# Substitutions in a minibinder against a bacterial response regulatory domain

The target was a bacterial response regulatory domain-containing protein.

Target sequence: MARKILLIEDDMALANLYKMELESKGNTVIHVAEGSLAVEAVRQNTPDVVLLDVMLPGKNGLEILQEVRDSEDIKNAKVVMLTNFGNEENVSTALELGALDYIMKYKITPSEMSDKIASLLGDSTESVVKVTD

Starting binder sequence: NPPMTKAEVDAEFERRLAELLRQQAEGFGEVLRERGGDPGAIATHAIVAAASLRKLVREYERKRRAAQ

Co-folded model of the target and the binder:
């Protein structure tokens, strides 16, 4: 199923790799290379899912996720965290902030990541209960 | 809460680099076992590893410059 994906990743080689794979599956990918632009990009683009790198220059992805959750108009944005490093503290924080998943880049191919995203969005049947009261 | 010393920044970098290398080796081993050395999966792992190292070095340099 084609989706609008916001990719927040400052490393251009890695961003190009993910963008090529996701677009090959029919998705529209919007790439933002700077964490300072992430929250406004979520607001402007209303993506089906945000792929948010944890390690960004100046502002880490968990701070961005927190800011999204604190913003009434976009607090329900679907966010998947991508990390170059695994540590238990960051995983727990991301999940407490409502991230759909926390993916270690070194354990998954771009094709597997694309399949995982499709599964999360299909299995995310929260459409019945997504509407904030 | 005093700023980190240069020695503390160096020690942090060494710990994070060791963890990065361990994680990348584990991921690479999984690719070999599960994928039989698929060149695409190997290349992907290498791209991810390179990006991770670049991010770690960038953070180290920034912190080292700010340290006392």
């Amino acid at each position: 199923m084609a989706r609008k994906i916001l990719l927040i990743e400052d490393d251009m080689a890695l961003a190009n790799l993910y963008k090529m794979e996701l677009e090959s599956k029919g998705n529209t990918v919007i790439h933002v290379a700077e964490g300072s632009l992430a929250v406004e990009a979520v607001r402007q683009n209303t993506p089906d899912v945000v792929l948010l790198d944890v390690m960004l220059p100046g502002k880490n992805g968990l701070e961005i996720l927190q800011e999204v959750r604190d913003s009434e108009d976009i607090k329900n944005a679907k966010v998947v965290m991508l990390t170059n490093f695994g540590n238990e503290e960051n995983v727990s924080t991301a999940l407490e902030l409502g991230a759909l998943d926390y993916i270690m880049k070194y354990k998954i191919t771009p094709s597997e990541m694309s399949d995982k995203i499709a599964s999360l969005l299909g299995d995310s049947t929260e459409s019945v209960v997504k509407v904030t009261d | 809460n005093p700023p980190m010393t240069k020695a503390e920044v160096d020690a942090e970098f060494e710990r994070r680099l060791a963890e990065l290398l361990r994680q990348q080796a584990e991921g690479f081993g999984e690719v070999l076992r599960e994928r039989g050395g698929d060149p695409g999966a190997i290349a992907t792992h290498a791209i991810v590893a390179a990006a991770s190292l670049r991010k770690l070095v960038r953070e180290y340099e920034r912190k080292r410059r700010a340290a006392q």

All structures and binding outcomes described here were predicted computationally, and none was measured.

## Q23→S and Q24→E

This variant scored below the starting design. Binder Q23 had rested against target Y106, while Q24 had grazed target N84 and Y106. The variant could not be placed reliably, so its contacts offered no explanation.

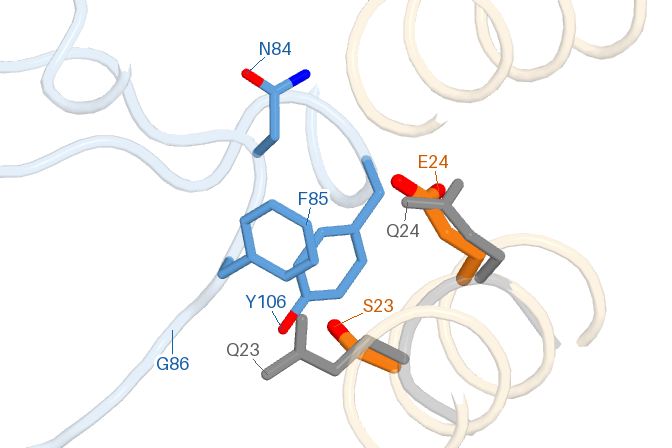
Q23→S and Q24→E are overlaid on the earlier pose near target N84, F85 and Y106, with old side chains gray, new ones orange and target residues blue. Only one of the repeated predictions is pictured each time, with dashes for its possible hydrogen bonds; a bond that most other predictions lack is treated as absent in the text.

## R58→H

Histidine at position 58 also scored below the start. Binder R58 had formed a salt bridge with target D10 and touched P57. No dependable pose emerged, but the shorter, mostly neutral histidine was probably unable to preserve that bridge.

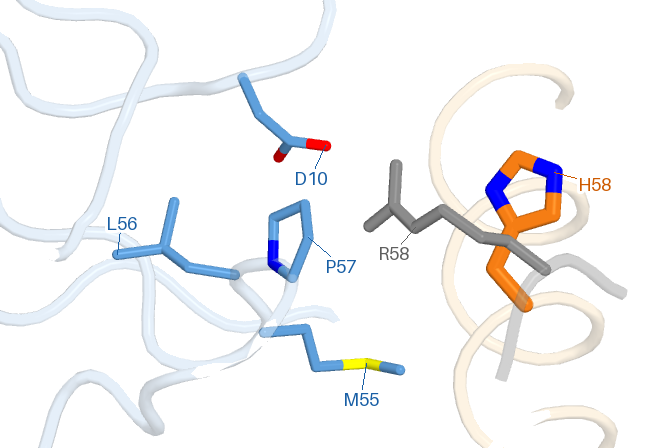
R58→H is shown beside target D10 and P57.

## T44→W

T44→W scored far above the start and became the best design so far. Threonine had touched only target P110. Tryptophan also reached target L14, Y18, K105, Y106 and T109, and hydrogen-bonded to the backbone of K105 and I108, apparently filling a largely hydrophobic pocket. Elsewhere, binder E30 gained a hydrogen bond to target Y106 and a salt bridge with K107, although binder Q23, L56 and R58 lost packing contacts.

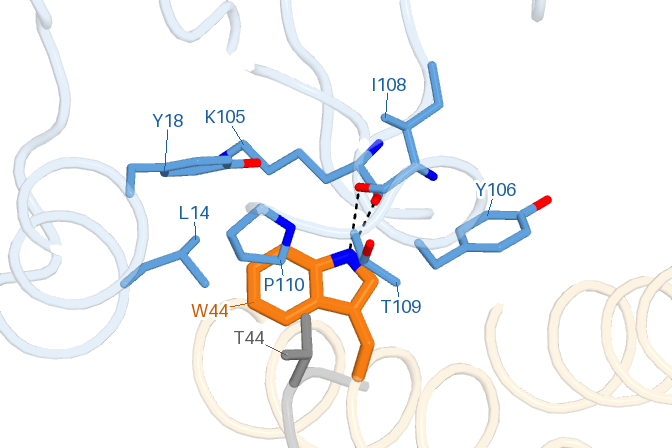
T44→W is shown among target L14, Y18, K105, Y106, I108 and P110.

## W44→R and A51→S

Together, these substitutions scored far below the best design so far. Binder R44 touched only target L17, the pose shifted, and binder E30 lost its polar contacts. Binder S51 added a hydrogen bond to target D11, which probably could not offset the vacated pocket.

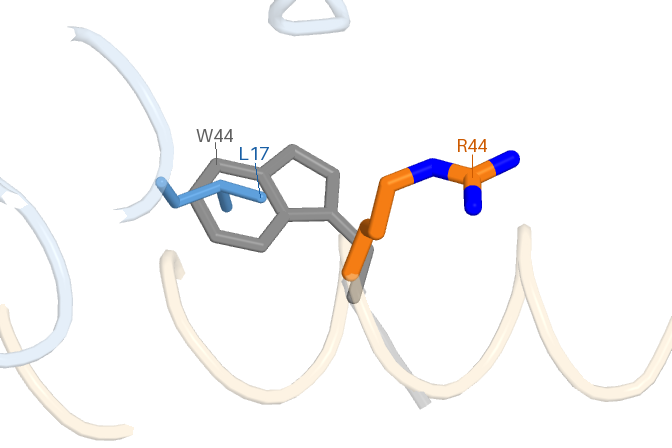
W44→R appears beside target L17, with the old binder overlaid on the new pose.

## Q24→F

This substitution scored about level with the best design so far and was not kept. Binder F24 only brushed target F85, against which glutamine had packed. Binder Q23 gained contact with that ring, perhaps compensating.

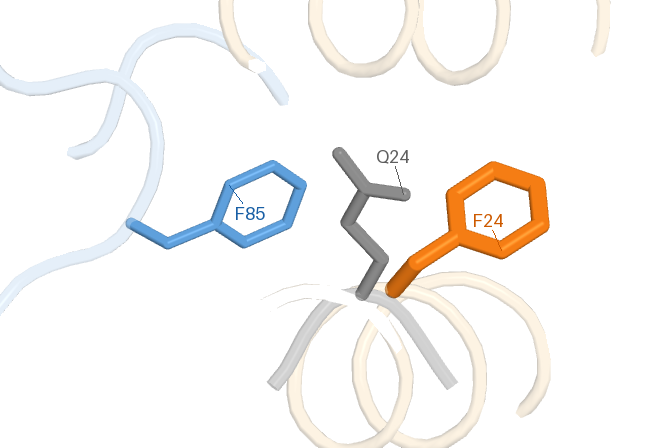
Q24→F is shown next to target F85.

## W44→M

Methionine scored below tryptophan at position 44. It lay against target L17, Y18 and P110 but lost the backbone hydrogen bonds and much of the packing. Hydrophobicity alone therefore seemed insufficient to replace a broad, rigid ring.

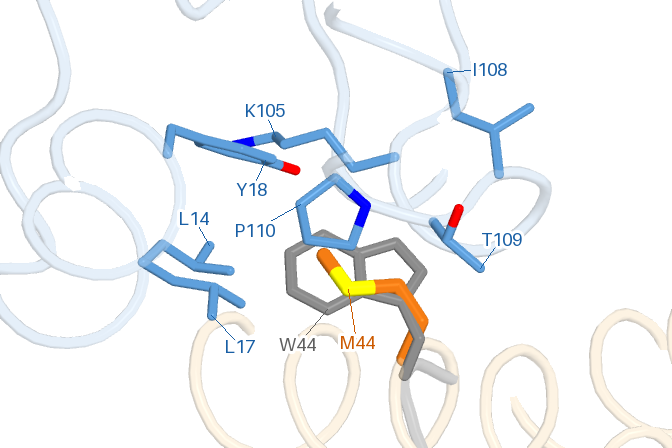
W44→M is shown among target L17, Y18, K105, I108 and P110.

## Q24→F, W44→F and H45→F

The variant scored roughly even with the best design so far, which was retained. Binder F44 lacked tryptophan's hydrogen bonds but packed widely, against target L14, L17, Y106 and I108 through P110. Binder F24 kept contact with target F85, and binder F45 with target F85 and Y106. Aromatic bulk may thus have mattered more than hydrogen bonding at position 44, although the accompanying substitutions could have masked a loss.

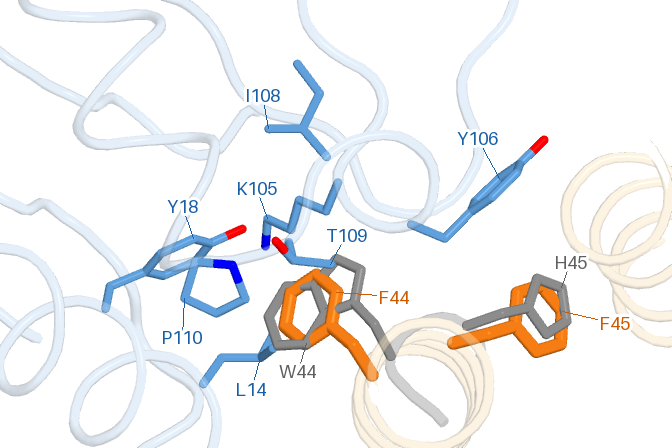
W44→F and H45→F appear with target L14, Y106, I108, T109 and P110.

## R16→I, Q24→D and K55→N

This combination scored below the best design so far. Binder K55 had formed salt bridges with an acidic cluster of target E9, D10 and D53, whereas asparagine kept only the hydrogen bond to the target M55 backbone. The lost charge was a plausible cause, though binder I16 and D24 also made no lasting contact.

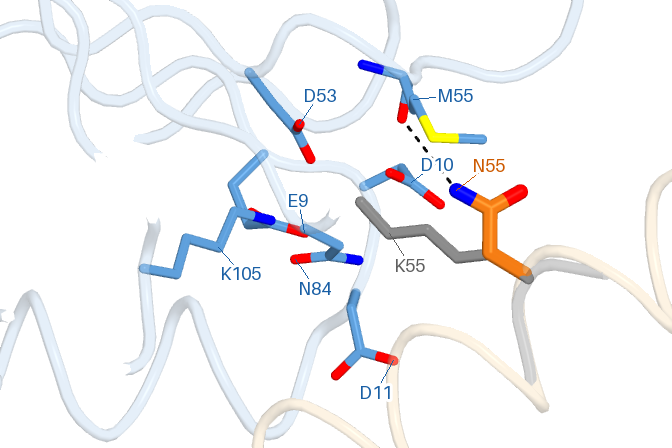
K55→N is shown with target E9, D10, D53 and M55.

## V48→A, R54→Y and K55→L

These substitutions scored far below the best design so far, and no reliable pose was found. Binder V48 had packed against target F85, K105 and Y106, while binder R54 had paired with target D11, and binder K55 with the acidic cluster. Removing both charges while shrinking the valine probably undermined electrostatics and packing together.

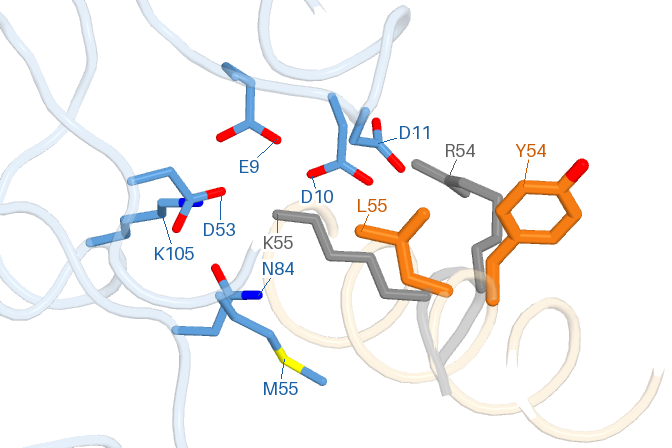
K55→L and R54→Y are overlaid on the earlier pose near target E9, D10, D11 and D53.

## Q23→V and E30→I

The pair scored below the best design so far. Binder I30 merely grazed target Y106 and K107, lacking the carboxylate for glutamate's hydrogen bond and salt bridge. That loss seemed the likelier cause, since binder Q23 had made only marginal contacts before valine removed them.

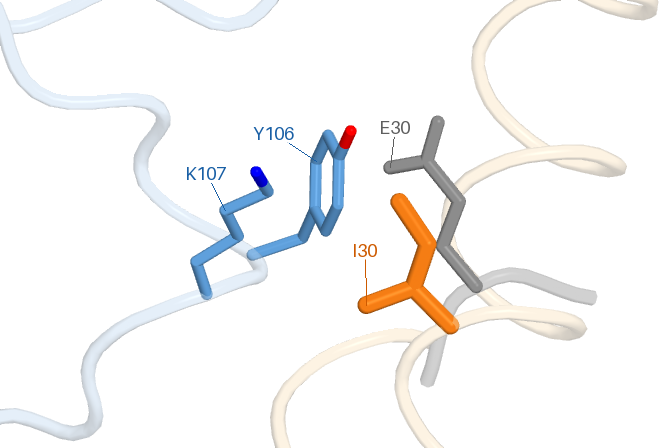
E30→I is shown beside target Y106 and K107.

## R35→N

On its own, R35→N scored far below the best design so far. Arginine had formed a salt bridge with target E112 and a hydrogen bond to the K107 backbone, while the shorter, neutral asparagine scarcely reached target T109. Binder E30 also lost its polar contacts, and binder W44 its hydrogen bond to target K105, suggesting that arginine had steadied the surrounding interface.

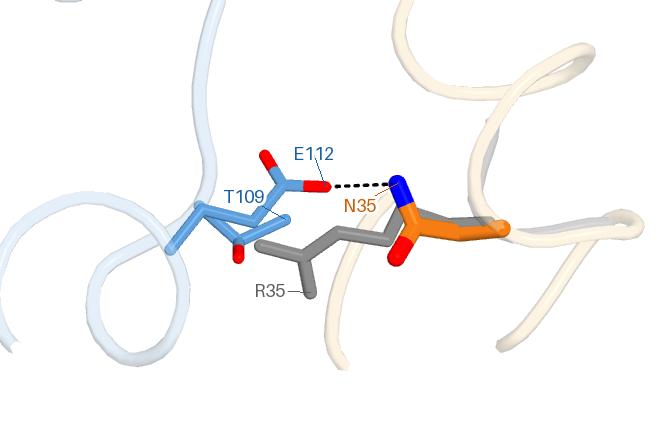
R35→N appears near target T109 and E112, with the old binder overlaid on the new pose.

## L20→W, R35→Y and V48→D

This variant likewise scored far below the best design so far, and its placement was uncertain. Binder L20 had touched target F85, and binder R35 had paired with target E112. Aspartate may also have been costly to bury where binder V48 had met target F85 and Y106, but the effects could not be separated.

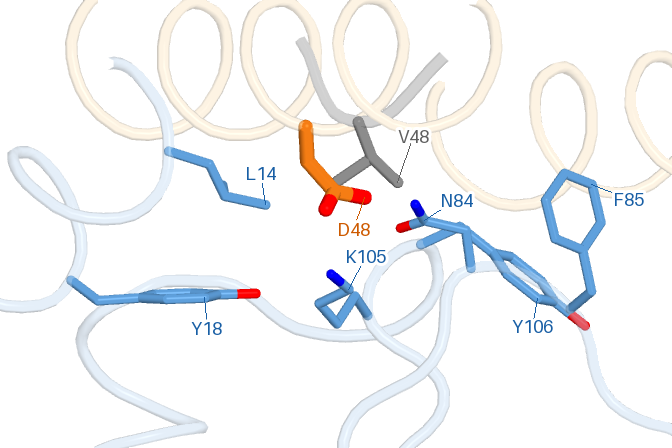
V48→D is shown among target F85, K105 and Y106.

## V31→M and W44→M

With both methionines, the binder scored far below the best design so far and had no trustworthy pose. Binder V31 had rested on target Y106. Because W44→M alone had cost less, the longer side chain at position 31 probably added to the penalty.

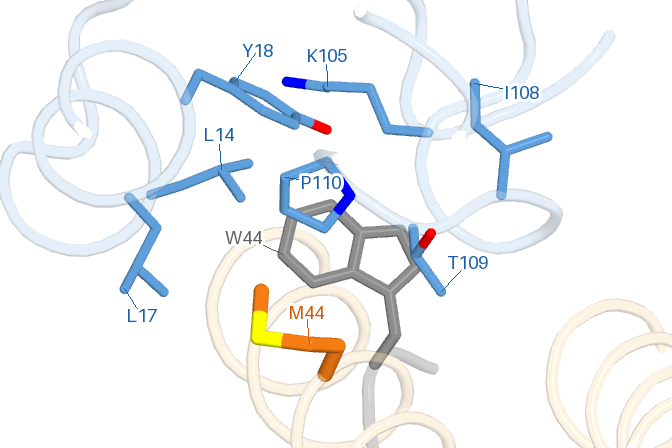
W44→M appears with target L14, L17, Y18 and P110.

## H45→F and K55→R

This pair scored above the best design so far and was carried forward. Binder F45 touched target F85 and Y106 as histidine had, and binder R55 retained the salt bridges to the acidic cluster. Binder Q23 and W44 gained contact with target F85 and L17, respectively. A less polar ring may have suited the aromatic neighbours, and arginine's broad charged group the carboxylates, but the similar contacts did not reveal which substitution helped.

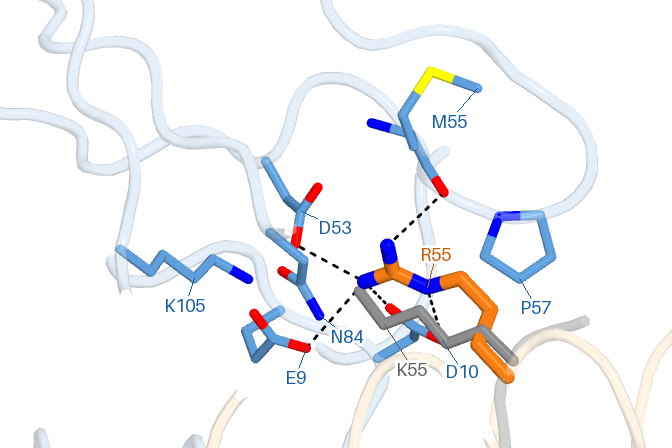
K55→R is shown with target E9, D10, D53 and M55.

## V31→D and R55→K

The variant scored below the new best design so far. Binder D31 lost valine's contact with target Y106, the pose moved, and binder E30 no longer hydrogen-bonded to that tyrosine. Lysine still bridged the acidic cluster, which pointed toward aspartate as the cause without excluding the reversion.

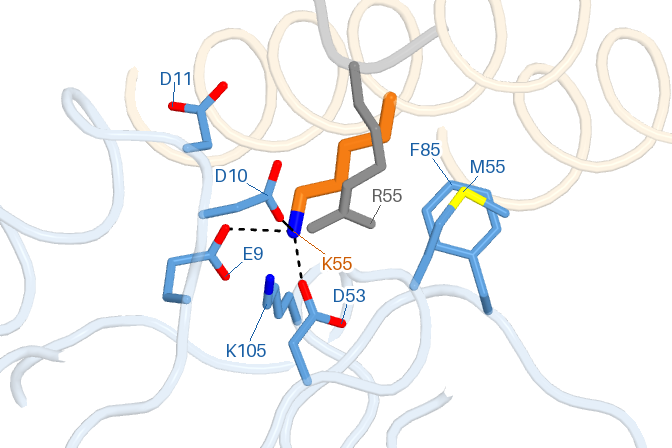
R55→K is shown with target E9, D10, D53 and F85.

## V31→E, F45→Y and R54→P

This set scored far below the best design so far. Binder E31 and Y45 preserved their predecessors' packing, but binder P54 lost the salt bridge to target D11, with which binder A51 also lost contact. Proline may additionally have distorted the binder's second helix.

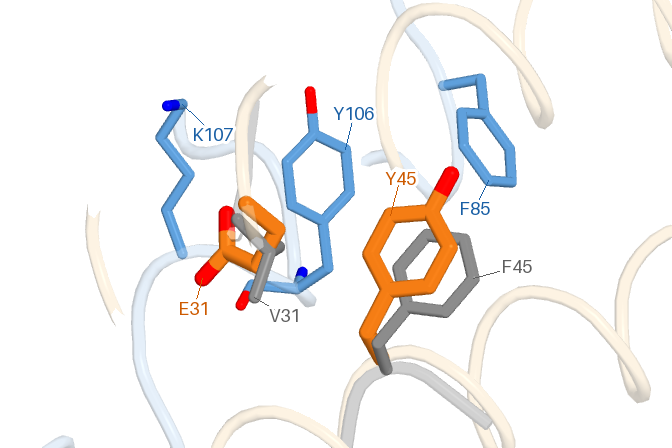
F45→Y and V31→E appear beside target F85, Y106 and K107.

## I47→T

Threonine scored about the same as isoleucine and was not adopted. Binder I47 had packed against target L17, whereas T47 only skimmed target L14 and L17, so that packing apparently contributed little.

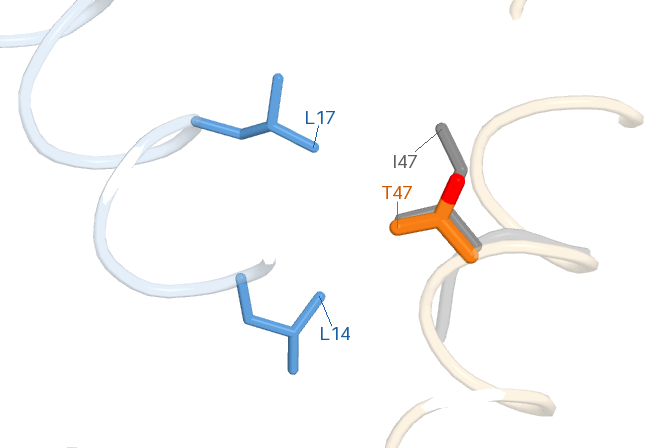
I47→T is shown beside target L14 and L17.

## Q24→M, G40→A and A46→F

These substitutions scored above the best design so far and were kept. Binder M24 maintained contact with target F85, binder A40 lightly touched target T109, and binder F46 made no persistent contact. The contacts did not explain the gain, though methionine might have suited the aromatic surface and alanine might have stabilized the helix.

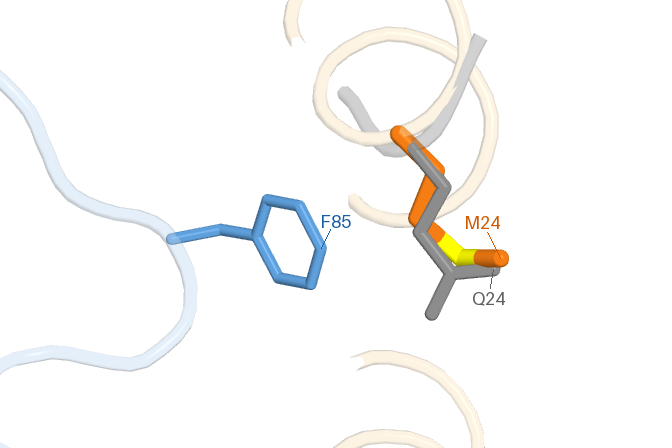
Q24→M is shown next to target F85.

## The design with Q24→M, G40→A, T44→W, H45→F, A46→F and K55→R

This design was the best overall, scoring far above the start with a confidently predicted interface.

Final binder sequence: NPPMTKAEVDAEFERRLAELLRQMAEGFGEVLRERGGDPAAIAWFFIVAAASLRRLVREYERKRRAAQ

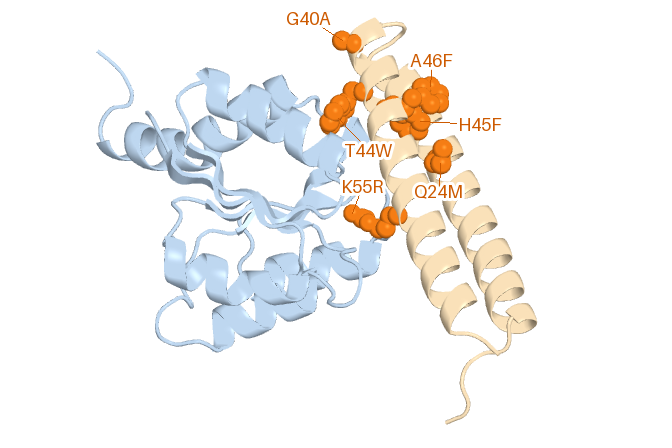
The final complex is shown with the target pale blue, the binder pale orange and the substituted side chains as orange spheres.

The predictions favored a large aromatic residue at binder position 44, with tryptophan best supported, in the pocket lined by target L14, Y18, Y106 and P110. They also favored complementary charges: binder R35 against target E112, binder E30 against target K107, and binder R54, R55 and R58 against the acidic patch of target E9, D10, D11 and D53. Around target F85 and Y106, the preferred design placed nonpolar side chains at binder positions 20, 24, 31, 45 and 48. Positions 24 and 47 tolerated some variation.

The predictions disfavored replacing binder R35 or R58 with shorter, neutral residues, or W44 with a nonaromatic one. Less directly, combined substitutions argued against removing the charges at binder positions 30, 54 and 55, introducing acids at 31 or 48, and placing proline in the second helix.